The target is a phage gp6-like head-tail connector protein from Alistipes indistinctus: MVTVARIETGDSKITIDEVKSYIHLIGNERDDELQVMLDAAIAAVEDYCNISLRPTTWKLSQDLATDNQKLFYPPVIEVVSINDYDGLQLQYKVLQDIVYIDTASSFICTYKTGEAEDANRYKAAVLAYTGLLFDGNDDNNSFNIVMSRYLPYRML

Our starting binder is a nanobody: QVKLEESGGGLVQAGRSLRLSCAASEHLVLVKQLGWFRQAPGKERESVAVIQYFGGSTSYADSVKGRFTISRDNAKKTLYLQMNSLKPEDTAVYYCAAQHWHQQPYDSWGQGTQVTVSS

Structure prediction before any mutation:
Amino acid sequence: MVTVARIETGDSKITIDEVKSYIHLIGNERDDELQVMLDAAIAAVEDYCNISLRPTTWKLSQDLATDNQKLFYPPVIEVVSINDYDGLQLQYKVLQDIVYIDTASSFICTYKTGEAEDANRYKAAVLAYTGLLFDGNDDNNSFNIVMSRYLPYRML
Amino acid sequence: QVKLEESGGGLVQAGRSLRLSCAASEHLVLVKQLGWFRQAPGKERESVAVIQYFGGSTSYADSVKGRFTISRDNAKKTLYLQMNSLKPEDTAVYYCAAQHWHQQPYDSWGQGTQVTVSS
């Protein structure tokens, strides 16, 4: 089984001021609520598109012995370590978003991702969806409409 | 970590209905998915019903399909399980669970509520 969990995340370049400008909101009274909605929209787009929109450190656990593994939420900017389940450091090579282990093993991989290129489309989707969430439009169709309008080329 | 508190359990006759509630300490938008699980005495915990936050798709264990309905109310920060046509084999402790975005599956659990169905 492969599992991936976020260890740390940096700040998004998408701010609540940008959201306020997009939805024409004046004042700061609802900033905490808006920030929650923005954080959720960023996470949703990252998951939907399999990309990172902020600097993030991940822990990937591969329980099956294997000699390669695709890393999630590209772009991968650094593989920090790969260790087997006994804690021994493994020898590996990295090509783009894939790690190649010299000898097939189960392992734990710690790695970092940066912000995806061409962020303007992702940003538009984040802003639009944040606005819908803030207005209480979180039904099944609202998500699909935003994603299909702004992100029609989702890679599966 | 979101805190989850179940309520609505109790003793009920077979064929009757019961509705479980799970109150969350935080806005439900912070979780990728929510679920109800149950554990009967001497058995392993099993998934009963799951709802995805985005898209709202649901899945059910085969043993409860058509009888149980999962739903949520975002304004009340509450997850529900409507349990109709209850059977003695539905007797278990029922748990509410959540998976936050980018976390391990079901990283947050409630304390559980007992449901007992008499024949």

We number each chain sequentially, without an antibody numbering scheme. All the structures and binding effects we discuss come from prediction, not from the bench.

The site spans several helices, with strands and loops alongside. The binder's CDR1 covers a nonpolar patch at target V36, M37, A40 and L133. CDR2 reaches target Y129, F143 and the polar loop from D138 to N140. CDR3 lies over target A43 and A44 and extends to E46 and R6. Each trial modifies the best design so far, which we call the incumbent.

## Trial 1

With F54V and H102K, the design ranks far lower, and the model cannot place it reliably. Binder F54 rests against target A44, Y129 and F143, while H102 hydrogen-bonds to target E46 and the R6 backbone. Valine may be too short, and lysine may be repelled by R6.

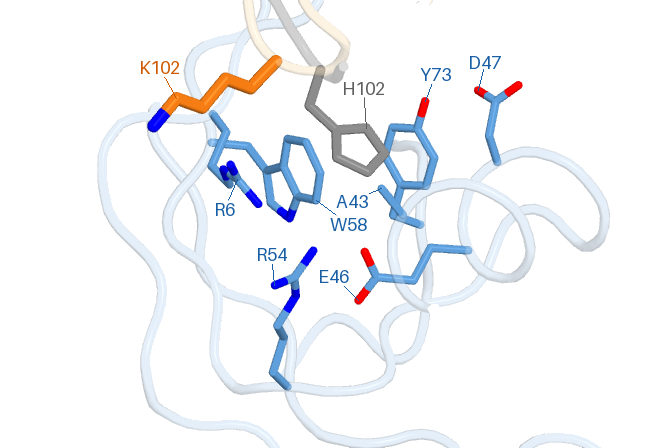
H102K overlaid on the earlier pose near target R6, E46 and W58, with the old side chain gray, the new one orange and target residues blue. These views use one predicted model apiece and draw its polar contacts as dashes; only those that persist from model to model count as bonds in the text.

## Trial 2

G56N with W101Y comes out far behind in the prediction, without a dependable pose. Binder G56 offers a backbone hydrogen bond to target N140, and W101 covers target A43, A44 and D47. Asparagine could crowd the loop, or tyrosine could cover too little.

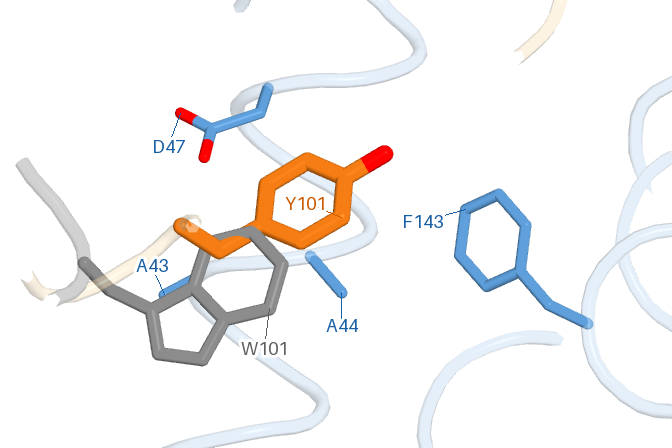
W101Y beside target A43, A44, D47 and F143.

## Trial 3

V29F, H102Q and Q104L give a large increase in predicted affinity. Binder F29 keeps valine's contacts with target M37, A40 and L133 and adds V36, plausibly burying more nonpolar surface. Q102 gives up packing against target Y73 but preserves the hydrogen bonds to R6 and E46. L104 settles against target A5, which glutamine only grazed. We cannot divide the credit, and all three enter the new incumbent.

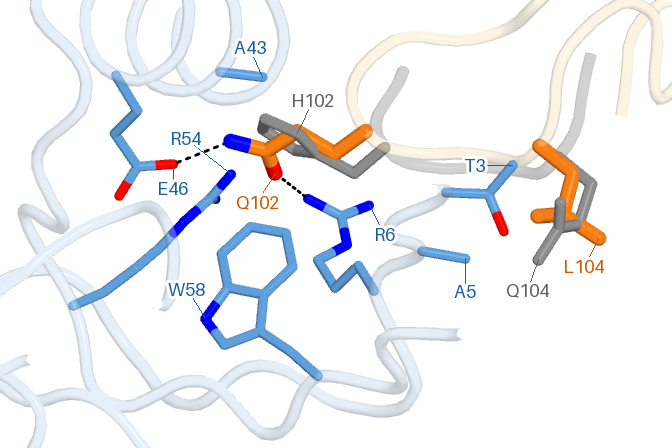
H102Q and Q104L near target A5, R6, E46 and W58.

## Trial 4

Y53R plus Q102L is expected to be a much weaker binder, and its placement is uncertain. Binder Y53 hydrogen-bonds to target D138, which arginine could also do. Leucine, however, cannot supply Q102's side-chain hydrogen bonds at target R6 and E46, making it the likelier problem.

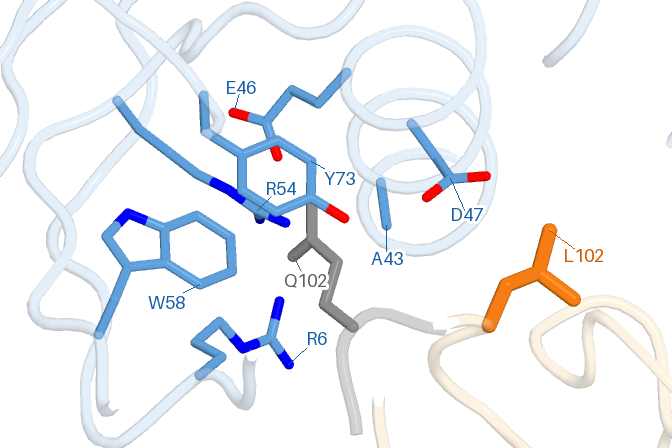
Q102L overlaid on the earlier pose near target R6, E46 and W58.

## Trial 5

Combining F29K, L30I and L104F sends predicted affinity sharply down, leaving no trustworthy structure. Lysine would bring a charge to the nonpolar patch under binder F29. The other replacements reshape contacts with target V36 and A5, and may also matter.

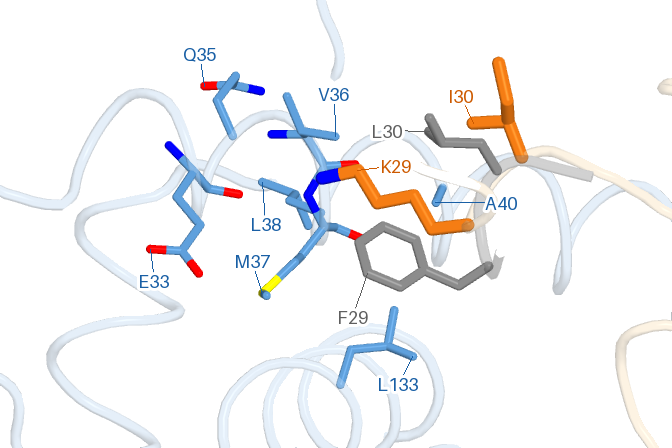
F29K and L30I overlaid on the earlier pose near target V36, M37 and L133.

## Trial 6

K32T, Q103M and L104S together rank far lower, and the pose is unresolved. Threonine cannot keep binder K32's salt bridge to target D47. Methionine lacks the amide of Q103, which hydrogen-bonds to the target's R6 backbone, and serine offers target A5 little packing. Any of these could be responsible.

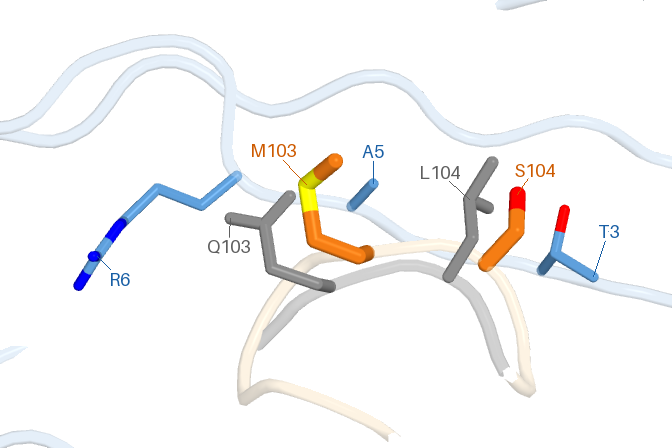
Q103M and L104S overlaid on the earlier pose near target T3, A5 and R6.

## Trial 7

For F54D with G55T, predicted affinity decreases greatly and no reliable complex emerges. Aspartate seems a poor substitute for the binder ring lying against target A44 and F143, especially near acidic D47. Binder G55 only brushes target N140 and N144, so threonine's role is unclear.

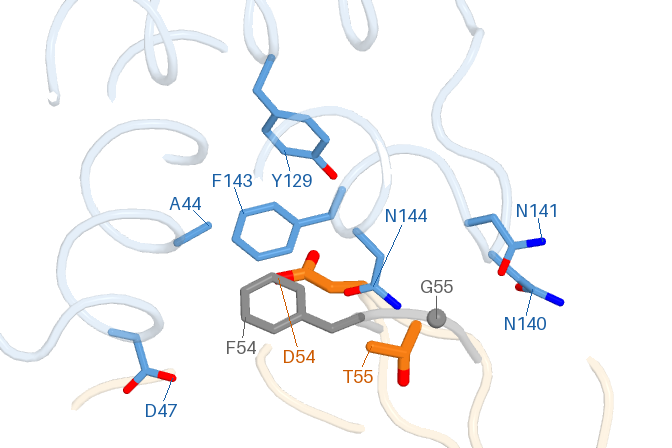
F54D and G55T overlaid on the earlier pose near target A44, D47, F143 and N144.

## Trial 8

The pair Y53V and W101V comes out far behind in the prediction, with no settled pose. Valine cannot make binder Y53's hydrogen bond to target D138, and would probably leave exposed much of what W101 covers at target A43, A44 and D47.

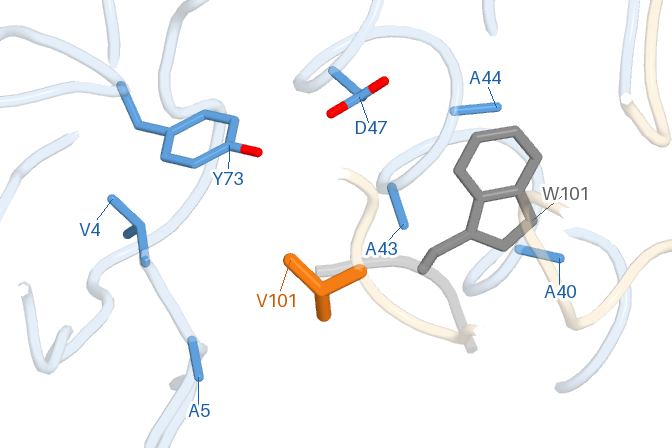
W101V overlaid on the earlier pose near target A43, A44 and D47.

## Trial 9

Y53R with P105I is expected to be a stronger binder. Where tyrosine hydrogen-bonded to target D138, binder R53 forms a salt bridge. It also hydrogen-bonds to target Y129, lies against F143 and bonds to N144 through its backbone. I105 packs against target M1 and T3, whereas proline had no lasting contact.

Binder Q102 and Q103 lose their bonds to the target's R6 backbone, while Q52 and G55 gain backbone bonds to target N140 and N144. Both replacements carry forward. Since arginine is accommodated here, Q102L looks more suspect in trial 4.

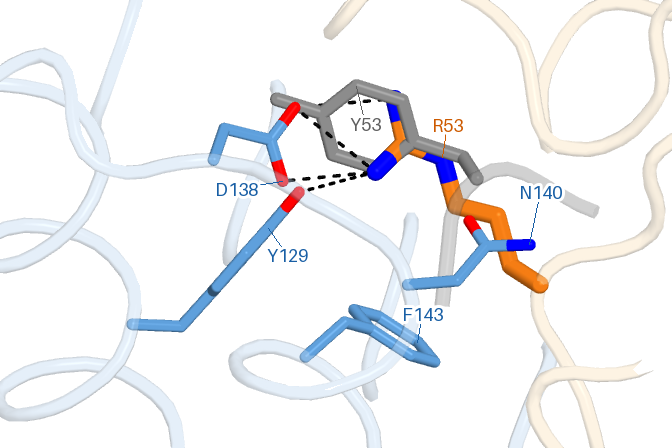
Y53R near target Y129, D138 and F143, with the old binder overlaid on the new pose.

## Trial 10

L30Q and L104K lower predicted affinity steeply, and the model finds no convincing fit. Binder L30 hardly meets the target, but L104 now nestles among target V2, T3, V4 and F72. Burying a charge in that mostly nonpolar spot is the more plausible cost.

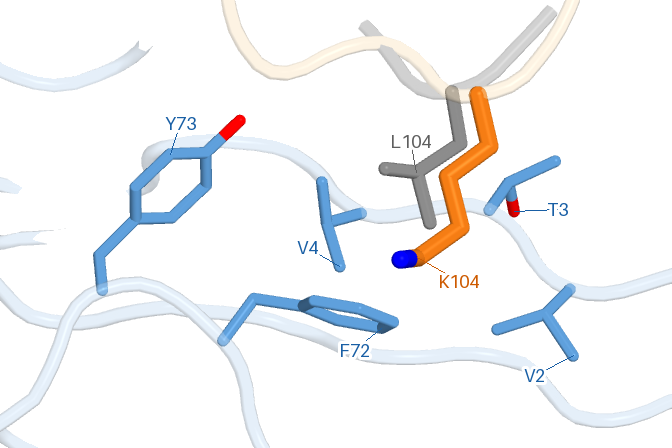
L104K overlaid on the earlier pose near target V2, V4 and F72.

## Trial 11

With R53H and G55Y, the design ranks far lower and lacks a credible pose. Histidine is shorter than arginine and usually neutral, so it would probably forfeit the salt bridge to target D138. Tyrosine may crowd target N144, where binder G55 bonds through its backbone.

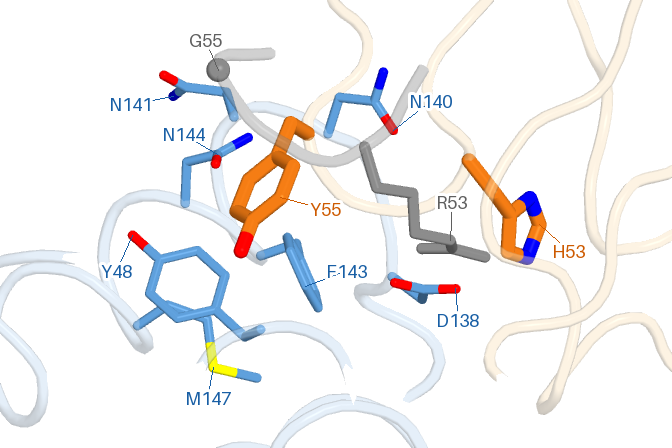
G55Y and R53H overlaid on the earlier pose near target D138, F143 and N144.

## Trial 12

G55D with Q102G is expected to be a much weaker binder. Binder D55 loses the backbone bond to target N144 and just skims N140. G102 retains a backbone bond to target D47, but loses glutamine's hydrogen bonds to R6 and E46 and its packing on A43, D47, W58 and Y73. New contacts, including binder W101's backbone bond to target R6, apparently cannot compensate.

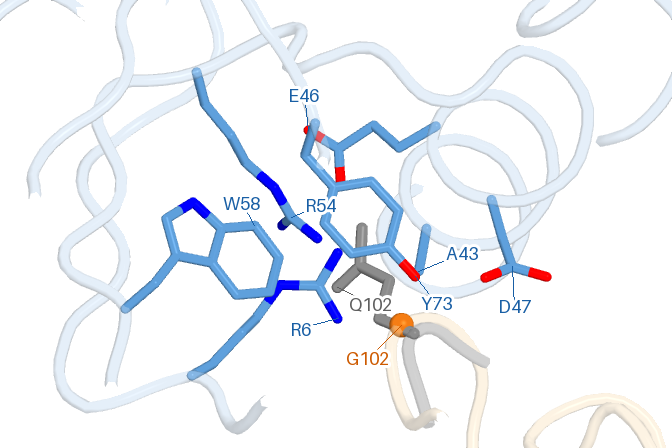
Q102G near target R6, E46, W58 and Y73.

## Trial 13

V31F with G55D comes out ahead in the prediction, and both join the incumbent. Neither residue's own contacts explain the gain: binder position 31 has no steady target contact before or after, and D55 loses glycine's bond to target N144.

The effect may be indirect. The binder's framework R72 gains a salt bridge to target D138 and a bond to the D139 backbone, and I51 now rests on target N140, although Q52 and R53 shed some contacts. With D55 tolerated, Q102G becomes the likelier cause of the drop in trial 12.

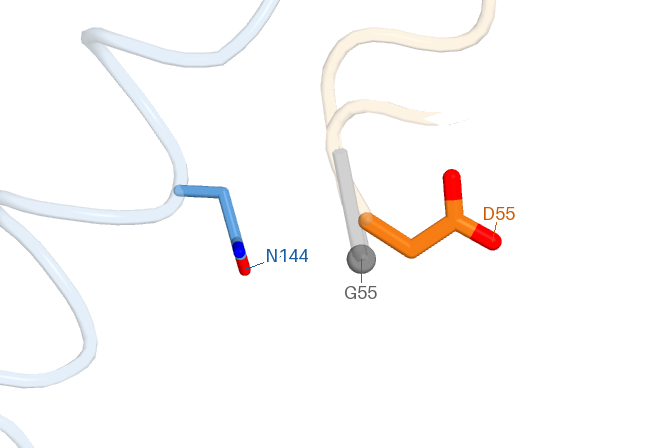
G55D beside target N144.

## Trial 14

Under R53G and Q103N, predicted affinity falls a long way, and the pose is doubtful. Glycine removes the binder side chain that links target D138 and Y129. Asparagine may be too short to keep Q103's hydrogen bond to the target's V4 backbone.

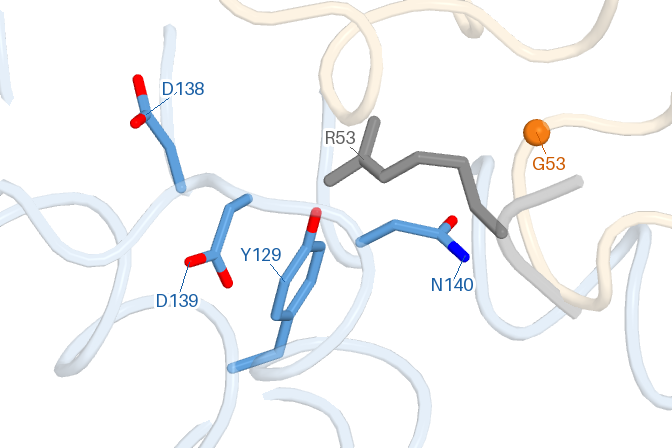
R53G near target Y129, D138 and N140.

## Trial 15

F29E with I51A ranks far lower, with no dependable placement. Glutamate would set a charge against the target's nonpolar patch around M37 and L133, while alanine would shrink the binder's contact with target N140.

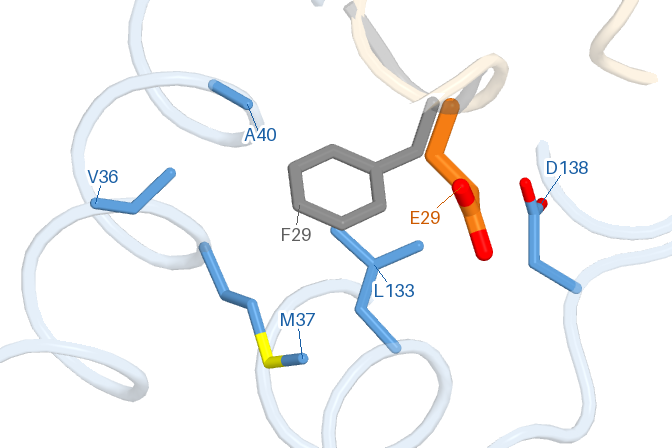
F29E overlaid on the earlier pose near target V36, M37 and L133.

## Trial 16

F29Y and G56T come out far behind in the prediction, and the binder shifts. Its Y29 keeps target M37, A40 and L133 but trades V36 for D138. T56, like glycine, scarcely meets the target. Binder K32 loses its salt bridge to target D47, which R53 takes up, and I51 leaves target N140. The added hydroxyl or the bulkier threonine might drive this movement.

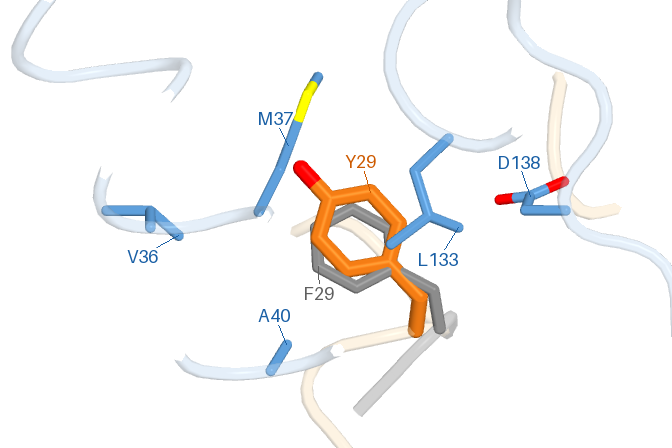
F29Y near target V36, M37, L133 and D138.

## What the target asks of a binder

The best design is the incumbent from trial 13, carrying V29F, V31F, Y53R, G55D, H102Q, Q104L and P105I. It ranks far higher than the start, with a confidently predicted interface: QVKLEESGGGLVQAGRSLRLSCAASEHLFLFKQLGWFRQAPGKERESVAVIQRFDGSTSYADSVKGRFTISRDNAKKTLYLQMNSLKPEDTAVYYCAAQHWQQLIYDSWGQGTQVTVSS

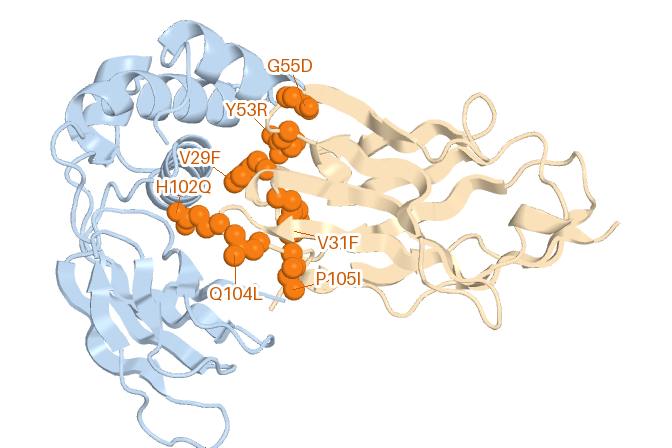
The final complex, with the target pale blue, the binder pale orange and side chains that differ from the start as orange spheres.

Every trial combines replacements, so our lessons about single positions are inferences. The predictions favor large nonpolar side chains on the binder: F29 over the target's M37 and L133 patch, F54 against Y48 and F143, and W101 over A43 and A44. They also favor aliphatic L104 and I105 along the target's N-terminus.

Around this packing, they favor matched polar groups. Binder K32 pairs with target D47, and R53 and R72 pair with D138. Q102 hydrogen-bonds to target R6 and E46, and Q103 to the V4 backbone.

The predictions argue against charges at binder positions 29, 54 and 104, smaller side chains at 53, 54 and 101, and losing the neutral hydrogen-bonding group at 102.